# Tuning a nanobody against a Pseudomonas DUF2591 protein

The target is a DUF2591 domain-containing protein from Pseudomonas, and the sequence used here may be one domain of it.

Target sequence: MIELETAALEGEPLGWAVGIALGLHLEVAPPEYGNCWRTFARYRYIATERIARYNPHEDWALGGPVSEMLELSTGPAEWDRDGKCVLRRAQAKGTDVCFEHASQLVASMRAVVYARLGRTVLVPKELC

Starting nanobody (VHH) sequence: EVQLVESGGGLVQAGGSLRLSCVASGIDVDSFFLAWYRQPPGNERDWVATIILEDIGYADSVKGRFTVSRDNAKNTLYLQMNSLEPEDTATYYCWDVFDRIWGQGTLVTVSS

Backbone model:
Amino acid sequence: MIELETAALEGEPLGWAVGIALGLHLEVAPPEYGNCWRTFARYRYIATERIARYNPHEDWALGGPVSEMLELSTGPAEWDRDGKCVLRRAQAKGTDVCFEHASQLVASMRAVVYARLGRTVLVPKELC
Amino acid sequence: EVQLVESGGGLVQAGGSLRLSCVASGIDVDSFFLAWYRQPPGNERDWVATIILEDIGYADSVKGRFTVSRDNAKNTLYLQMNSLEPEDTATYYCWDVFDRIWGQGTLVTVSS
């Protein structure tokens, strides 16, 4: 386990931190066929445990419901000279920090982690 | 195989109440990540409520009027809808986040 700044989280470390913030049962899987270490969530299915890929930082089906549940304030933050949005922002209700990233999901998931776990989080070294 | 079946929709007068059910098979509702969505006629699906383990969240438009609950013995997620308004008219869907399964939907029509 290593300690990372919430504002710097991305990729698999971010997905892990979101799962921890929600109280999910997480596992990491070793590299396979060009994939790095990846995060999975364990859940029950007819009294049998199952796993599912847990990547809310890049999958709207996973990250969207979490963003809405925590009532994130989201939207564009910065535009280039051609009027194209190049940064997005997210802030959880009742918190004092706004997170920015080119990806709305990344900014939003950082805000979730901050709201539940604070400025730093412990992440498995294998994901980094 | 995970399946979700919604029921309880129908026609109701404004100010009335309905309880929607989402019966799950292939998962246990008490150990899981579920959500309610709705799709008004001619519009996109909108988030209504999410339940993750012990956490429940609601959209601002339904707070104080809608309540999510579950009955583990019946493996059923409920949406209790009170003080219904015409703007609540939509097809309501249950969503299983991990398995990415939608139910078929149940239509709610609120008349003035």
């Amino acid at each position: 386990m290593i300690e990372l700044e919430t504002a710097a989280l991305e990729g698999e470390p971010l997905g892990w931190a979101v799962g921890i913030a929600l109280g999910l049962h997480l596992e990491v899987a070793p590299p396979e066929y060009g994939n790095c270490w990846r995060t999975f969530a364990r859940y029950r299915y007819i009294a049998t445990e199952r796993i599912a890929r847990y990547n809310p930082h890049e999958d709207w089906a996973l990250g969207g419901p979490v963003s809405e549940m925590l009532e994130l304030s989201t939207g564009p933050a910065e535009w280039d000279r051609d009027g194209k949005c190049v940064l997005r922002r997210a802030q959880a209700k009742g918190t004092d920090v706004c997170f920015e990233h080119a990806s709305q999901l990344v900014a939003s998931m950082r805000a979730v982690v901050y709201a539940r776990l604070g400025r730093t989080v412990l992440v498995p070294k294998e994901l980094c | 195989e995970v399946q979700l079946v919604e029921s309880g929709g129908g026609l109701v007068q404004a100010g009335g109440s309905l309880r929607l059910s989402c019966v799950a098979s292939g998962i246990d509702v008490d150990s899981f990540f579920l959500a309610w969505y709705r799709q008004p006629p001619g519009n996109e699906r909108d988030w209504v409520a999410t339940i993750i383990l012990e956490d429940i969240g609601y959209a601002d438009s339904v707070k104080g009027r809608f309540t999510v609950s579950r009955d583990n013995a019946k493996n059923t997620l409920y949406l209790q809808m009170n003080s219904l308004e015409p703007e609540d008219t939509a097809t309501y869907y249950c969503w299983d986040v991990f398995d990415r399964i939608w139910g078929q939907g149940t239509l709610v029509t609120v008349s003035s």

The site on the target combines a largely hydrophobic helical surface, including Leu22, Pro65, Val66 and Met69, with a strand and loop running from Tyr43 to Ile46. Target Asp59, Glu71 and Arg116 offer charged partners. Numbering is sequential along each chain and follows no antibody scheme.

All structures and outcomes here are computed predictions, with nothing measured in a lab. Each variant places mutations in the template, meaning the best nanobody so far, and is compared with it.

## G26S, I52S and G57R

Binder Gly26 grazes target Tyr45 and Ile46, binder Ile52 rests on target Leu22 and Met69, and binder Gly57 skims that methionine. Are G26S, I52S and G57R together bad news for binding?

Yes, predicted binding falls, so the template stays. The variant cannot be placed reliably on the target. Losing the hydrophobic isoleucine is a plausible cause, though any of the three mutations could contribute.

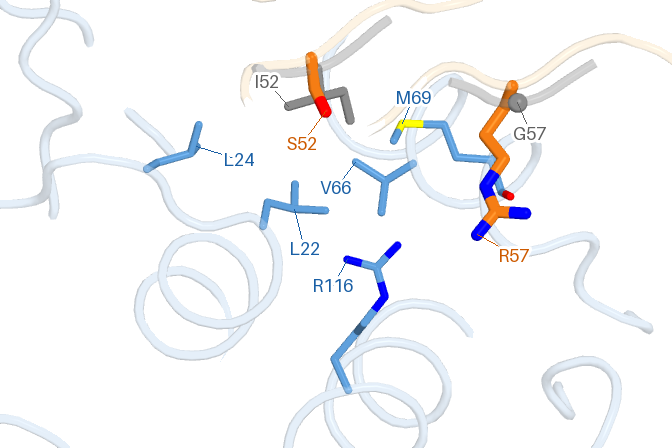
I52S and G57R, with old side chains in gray, new ones in orange, and target Leu22, Leu24, Val66, Met69 and Arg116 in blue. Throughout, dashed lines are the polar contacts of just the one model drawn; the text counts only contacts that most of the models share.

## T50H

Thr50, in the binder's CDR2, lies against target Met69. Is there any binding benefit from T50H?

None; it is a large predicted liability and is dropped. No trustworthy model of the complex emerges, but the histidine ring may be too bulky or too polar for this spot.

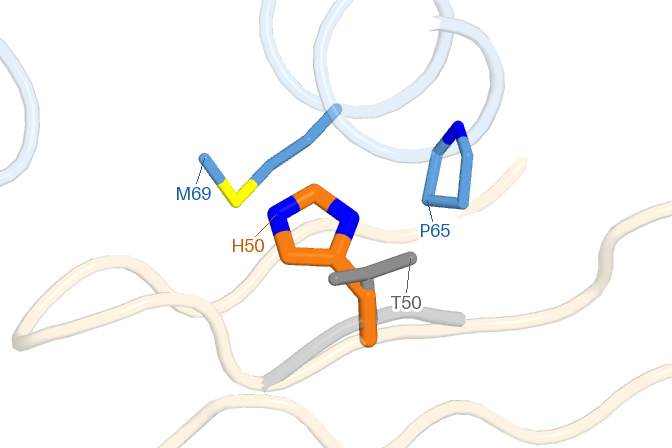
T50H near target Pro65 and Met69, with the variant laid onto the earlier design's pose.

## T50V and D55E

Binder Thr50 and Asp55 both touch target Met69, and the aspartate forms a salt bridge with target Arg116. Is the effect of T50V with D55E on affinity positive, negative or null?

Positive, by prediction, and this variant becomes the template. Val50 reaches target Pro65 as well as Met69, Glu55 keeps the aspartate's contacts, and binder Trp47 leaves the methionine. Valine replaces threonine's hydroxyl with a methyl at nearly the same size, which may suit this nonpolar surface, although the longer glutamate could also help.

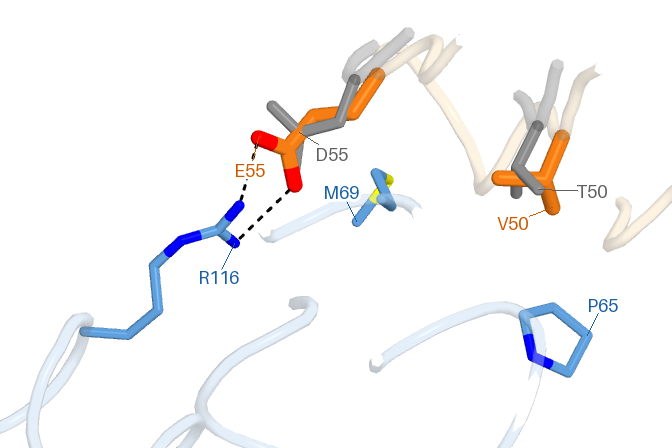
T50V and D55E with target Pro65, Met69 and Arg116.

## G26Y

Gly26, in the binder's CDR1, only brushes target Tyr45 and Ile46. How does G26Y affect affinity?

It has no discernible predicted effect, so the template keeps glycine. Tyr26 leans on target Tyr45 and makes a backbone-to-backbone hydrogen bond with target Ile46. Added contacts do not guarantee a better design.

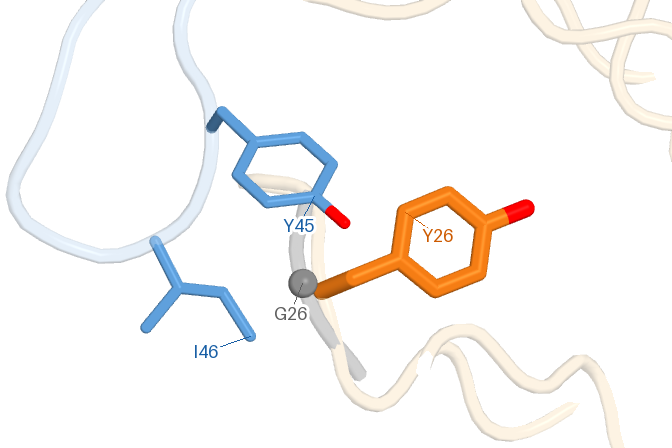
G26Y beside target Tyr45 and Ile46.

## G26Y, D28R and F33L

Binder Gly26 again starts with little contact. Binder Asp28 lies against target Arg44 in a salt bridge, and binder Phe33 covers target Pro65 and Val66. Do G26Y, D28R and F33L raise binding?

They do in the prediction, and all three enter the template. Tyr26 repeats its earlier contacts, Arg28 lies along target Arg44 and Ile46, and Leu33 has no steady partner. These contacts do not readily explain the gain, since a salt bridge gives way to neighboring positive charges. G26Y alone is neutral, so the benefit probably requires at least one of the other mutations.

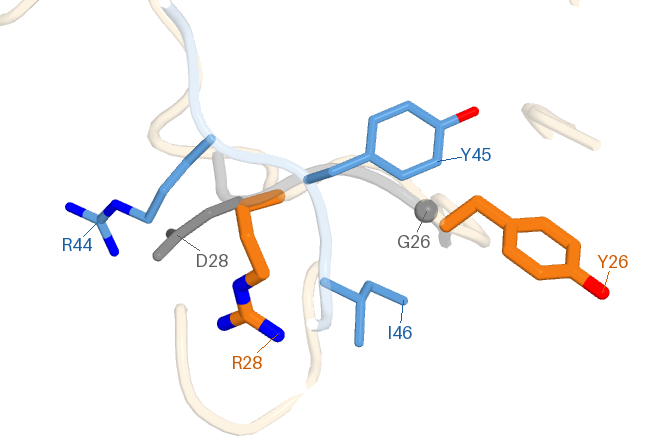
D28R and G26Y with target Arg44, Tyr45 and Ile46.

## Y26K and G57D

Binder Tyr26 engages target Tyr45 and Ile46, while binder Gly57 hardly reaches target Met69. Could Y26K with G57D weaken the interaction?

Yes, it is predicted to weaken greatly, and the template stands. The binding arrangement is uncertain. Both mutations put charge beside largely nonpolar side chains, which may be costly, and position 57 may also need glycine's flexibility.

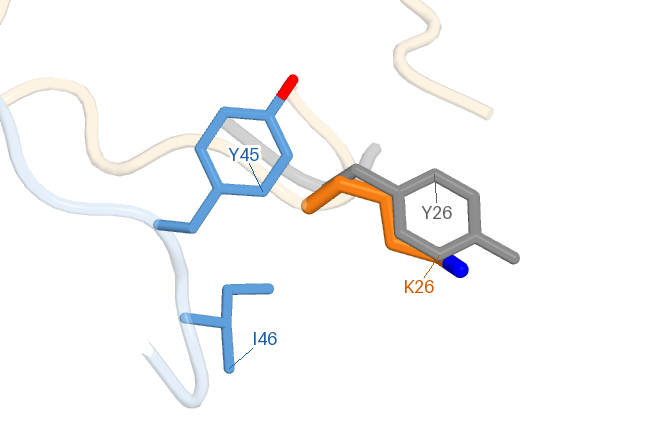
Y26K beside target Tyr45 and Ile46.

## F98V

Phe98, in the binder's CDR3, nestles among target Ala41, Tyr43, Ala52, Tyr54 and Leu62. Is F98V bad news for binding?

No, it is predicted to be good news and is carried forward. Val98 touches only target Tyr43. Binder Arg28 gains target Tyr45 and binder Leu33 gains target Tyr43, while binder Asp99 loses its hydrogen bond to the latter. The smaller side chain may let CDR1 settle closer.

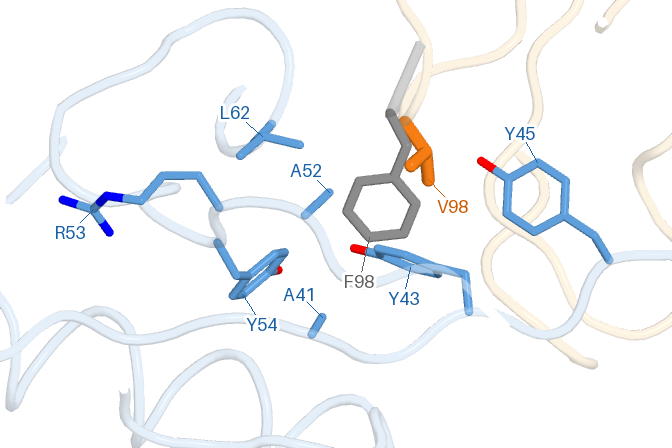
F98V among target Ala41, Tyr43, Ala52, Tyr54 and Leu62.

## I52L and D99G

Binder Ile52 contacts target Leu22, Val66 and Met69. Binder Asp99 now rests on target Tyr45 and hydrogen-bonds to it. Do I52L and D99G bring any benefit?

None; predicted binding drops sharply, and the pair is set aside. Leu52 retains target Leu22 and Met69, but Gly99 merely grazes target Tyr43, and binder Leu33, Leu53 and Glu55 lose packing. Releasing target Tyr45 may be the problem, though this variant cannot separate the mutations.

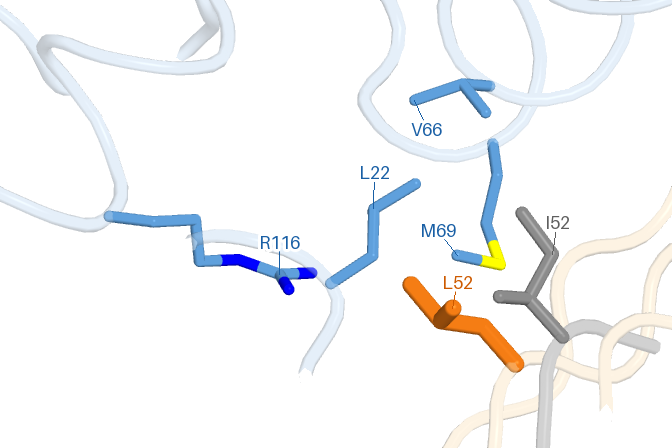
I52L with target Leu22, Val66, Met69 and Arg116.

## I56T and V98P

Binder Ile56 skims target Met69, and binder Val98 sits against target Tyr43. Is the effect of I56T with V98P positive, negative or null?

Strongly negative in the prediction, so neither is kept. Thr56 and Pro98 make the same contacts as their predecessors, which leaves the loss unexplained. Proline might distort CDR3, or isoleucine might help support CDR2.

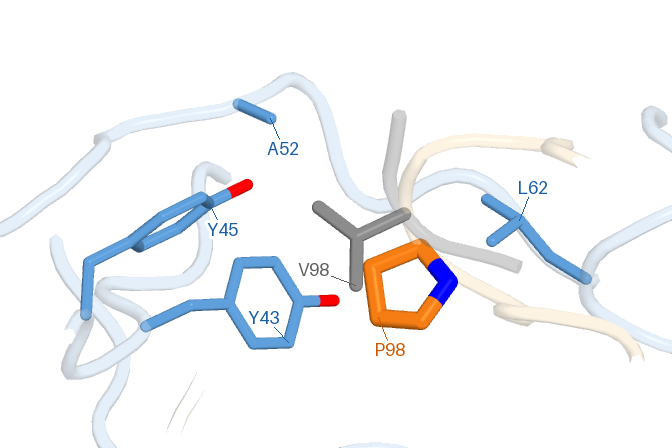
V98P with target Tyr43, Tyr45, Ala52 and Leu62.

## Y26E, I27P and I56P

Binder Tyr26 bonds through its backbone to target Ile46, binder Ile27 presses on target Tyr45, and binder Ile56 brushes target Met69. What do Y26E, I27P and I56P do to affinity?

Predicted affinity decreases steeply, and the template is unchanged. Glu26 and Pro27 only graze the target loop, without the backbone bond, while Pro56 stays peripheral. Proline restricts the backbone and may reshape either binder loop, but no single mutation can be blamed.

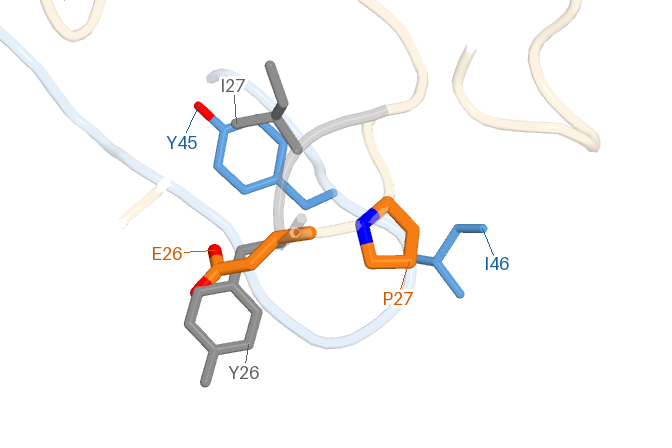
Y26E and I27P beside target Tyr45 and Ile46.

## L53E and R100L

Binder Leu53 lies over target Gly23 and Leu24. Binder Arg100 forms a salt bridge with target Asp59 and touches target Ala61. Do L53E and R100L raise binding?

They don't; they lower predicted binding considerably and are discarded. There is no dependable model of the new contacts. One mutation puts charge at a hydrophobic contact and the other removes half of an ion pair, so either could hurt.

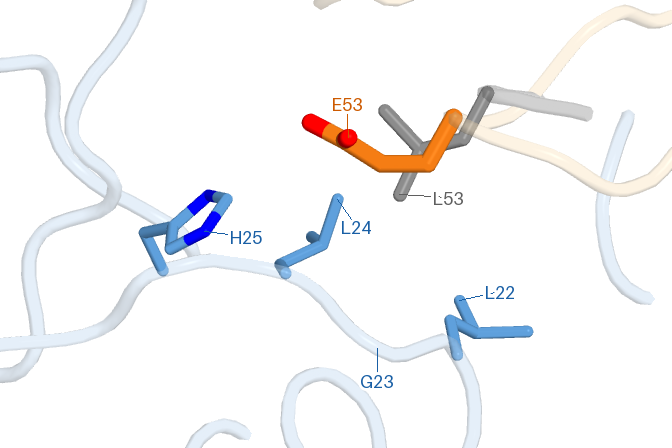
L53E near target Leu22, Gly23, Leu24 and His25.

## S31T

Binder Ser31 makes only glancing contact with target Arg44. Could S31T weaken the interaction?

That is unlikely; binding is expected to stay similar, and the template keeps serine. Thr31 touches the arginine just as lightly, so its extra methyl apparently has little to do.

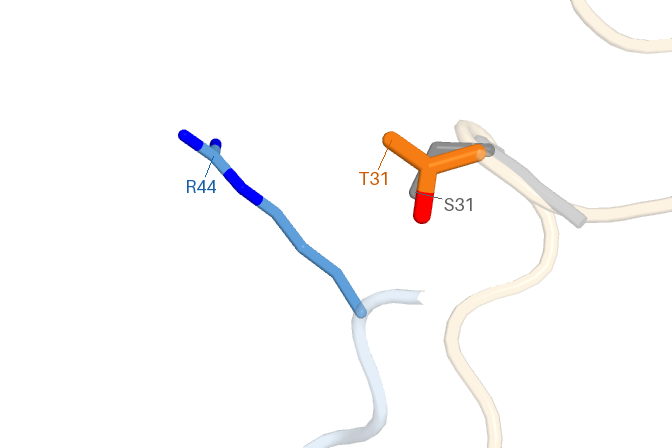
S31T beside target Arg44.

## S31T and R100E

Binder Ser31 grazes target Arg44, while binder Arg100 pairs with target Asp59 and rests on target Ala61. Is S31T with R100E bad news?

Yes, modelled binding is weaker, and the variant is dropped. Thr31 remains marginal. Glu100 still touches the alanine but puts negative charge beside the aspartate, and binder Leu33 loses target Tyr43. Since S31T alone is neutral, the charge reversal is the likely cause.

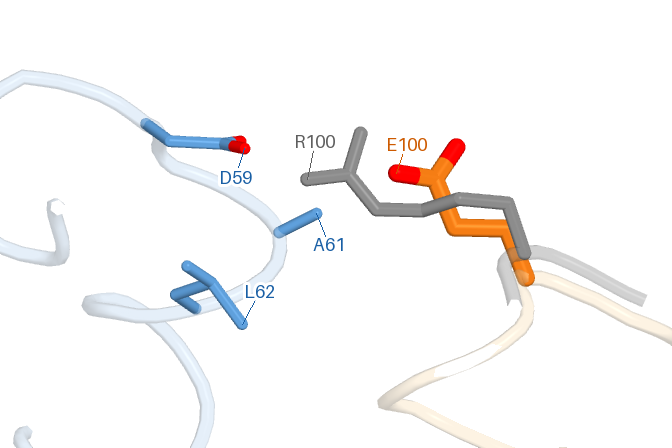
R100E with target Asp59, Ala61 and Leu62.

## I52L

Binder Ile52 sits among target Leu22, Val66 and Met69. Is there any benefit from I52L alone?

Yes, a predicted benefit, and it joins the template. Leu52 trades target Leu22 for Pro65 while keeping Val66 and Met69. Leucine branches farther from the backbone, which may fit this helical surface better. The result also points to D99G as the liability in the earlier pairing.

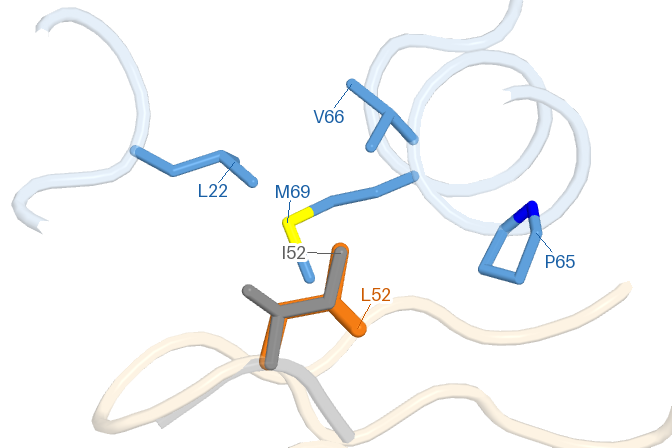
I52L with target Leu22, Pro65, Val66 and Met69.

## I27F

Binder Ile27 leans on target Tyr45. Is the effect of I27F positive, negative or null?

The computed effect is strongly negative, so isoleucine stays. Phe27 scarcely meets target Tyr45 and Ile46. Binder Tyr26 gains packing on target Tyr45, while binder Asp99 loses it and forms a salt bridge with target Arg50. The larger ring probably cannot fit where isoleucine does, shifting its neighbors.

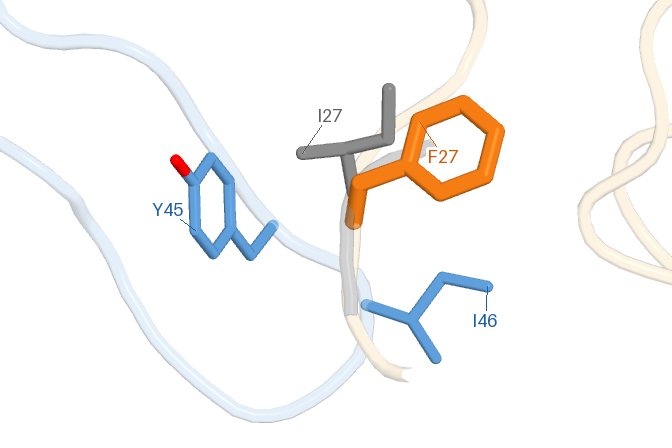
I27F beside target Tyr45 and Ile46.

## I56G and D99Y

Binder Ile56 lightly touches target Met69, and binder Asp99 holds target Tyr45 through packing and a hydrogen bond. How do I56G and D99Y affect affinity?

Predicted affinity decreases greatly, and neither is retained. No reliable complex emerges. Tyrosine may be unable to reproduce aspartate's compact hydrogen-bonding geometry, and glycine may loosen CDR2.

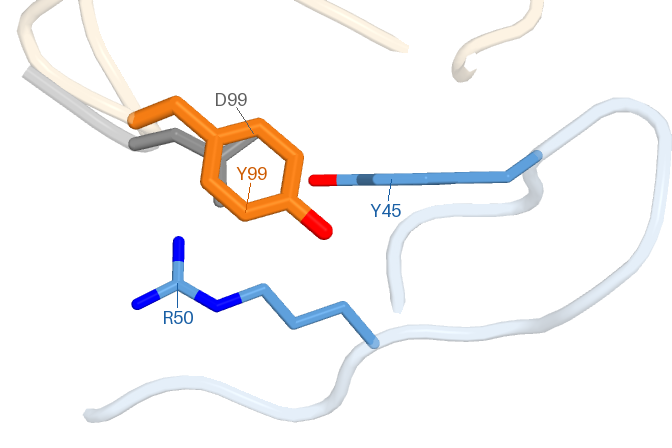
D99Y near target Tyr45 and Arg50.

## V50M and R100Y

Binder Val50 fits against target Pro65 and Met69, and binder Arg100 engages target Asp59 and Ala61. Do V50M and R100Y raise binding?

They don't; predicted binding is far lower, and the template holds. The variant's placement is too uncertain to read. Both mutations echo earlier losses, since methionine, like histidine, may crowd position 50, and tyrosine cannot form the salt bridge.

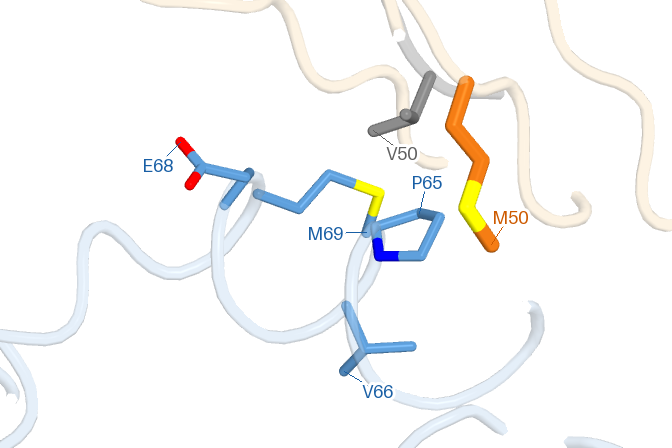
V50M near target Pro65, Val66, Glu68 and Met69.

## F32S, L52F and G57P

Binder Phe32 spans target Tyr43 and Tyr45. Binder Leu52 covers target Pro65, Val66 and Met69, and binder Gly57 skims that methionine. Could F32S, L52F and G57P weaken the interaction?

Yes, a large weakening is predicted, and the variant is set aside. Ser32 has no lasting contact, Phe52 meets target Leu22, Val66 and Met69, and Pro57 rests on the methionine. Binder Leu53 loses target Leu24, while binder Tyr26, Ser31 and Asp99 gain contacts. Losing the aromatic ring at position 32 is a plausible cause, though it is not tested alone.

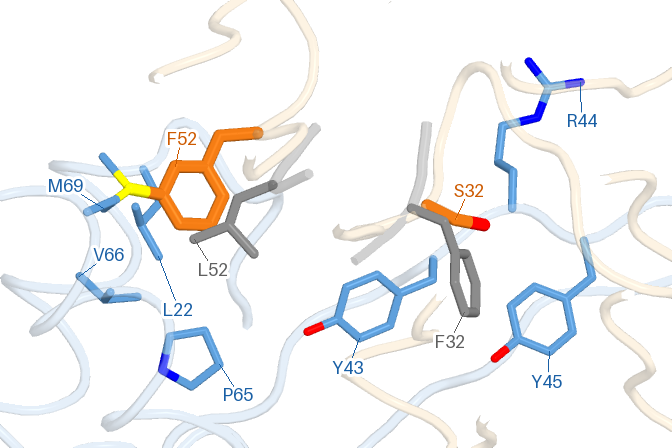
L52F and F32S with target Leu22, Tyr43, Tyr45, Pro65, Val66 and Met69.

## D99I

Binder Asp99 lies against target Tyr45 and hydrogen-bonds to it. Is D99I bad news for binding?

Yes, predicted binding is much weaker, so aspartate stays. Ile99 lies against target Arg50 instead. Binder Tyr26 and Val97 gain packing, while binder Leu52 loses target Pro65. Isoleucine's side chain cannot hydrogen-bond, and the glycine and tyrosine variants also fare poorly, suggesting that aspartate's hold on target Tyr45 matters.

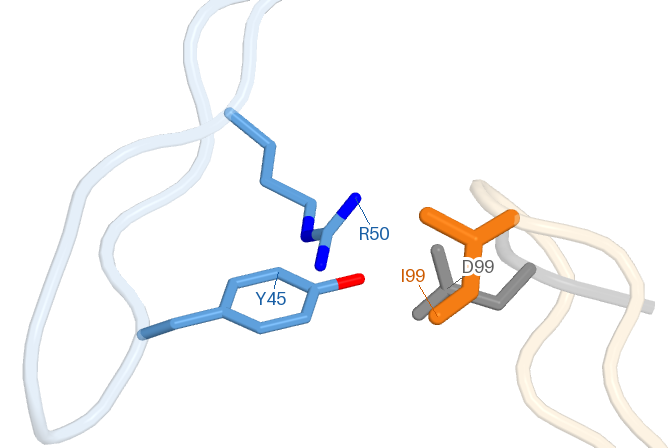
D99I with target Tyr45 and Arg50.

## What this target wants from a binder

The best design carries G26Y, D28R, F33L, T50V, I52L, D55E and F98V. It is predicted to bind far better than the starting nanobody, with a confidently modelled interface.

Final sequence: EVQLVESGGGLVQAGGSLRLSCVASYIRVDSFLLAWYRQPPGNERDWVAVILLEEIGYADSVKGRFTVSRDNAKNTLYLQMNSLEPEDTATYYCWDVVDRIWGQGTLVTVSS

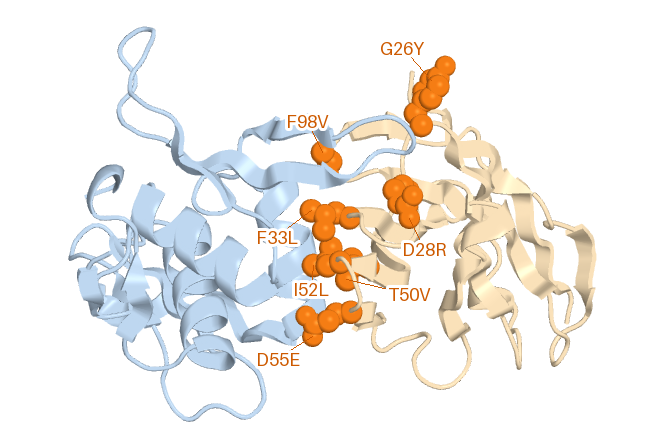
The whole final complex, with the target pale blue, the binder pale orange, and side chains that differ from the start as orange spheres.

Against target Pro65, Val66 and Met69, the predictions favor modest aliphatic side chains: a compact valine at binder position 50 and leucine at 52. Nearby, binder Leu53 covers target Leu24, and an acidic residue at binder position 55 pairs with target Arg116.

Around target Tyr43 and Tyr45, they favor binder Ile27 and Val98 over phenylalanine, and a hydrogen-bonding aspartate at 99. Binder Tyr26, Arg28, Phe32 and Leu33 complete this side of the interface, though their individual contributions are less certain. Binder position 100 favors a positive charge facing target Asp59.

The predictions argue against extra bulk at binder positions 27 and 50, replacing Asp99, and reversing the charge of Arg100. Prolines in the binding loops and substitutions at binder positions 56 and 57 also call for caution, although they appear only in variants with several mutations.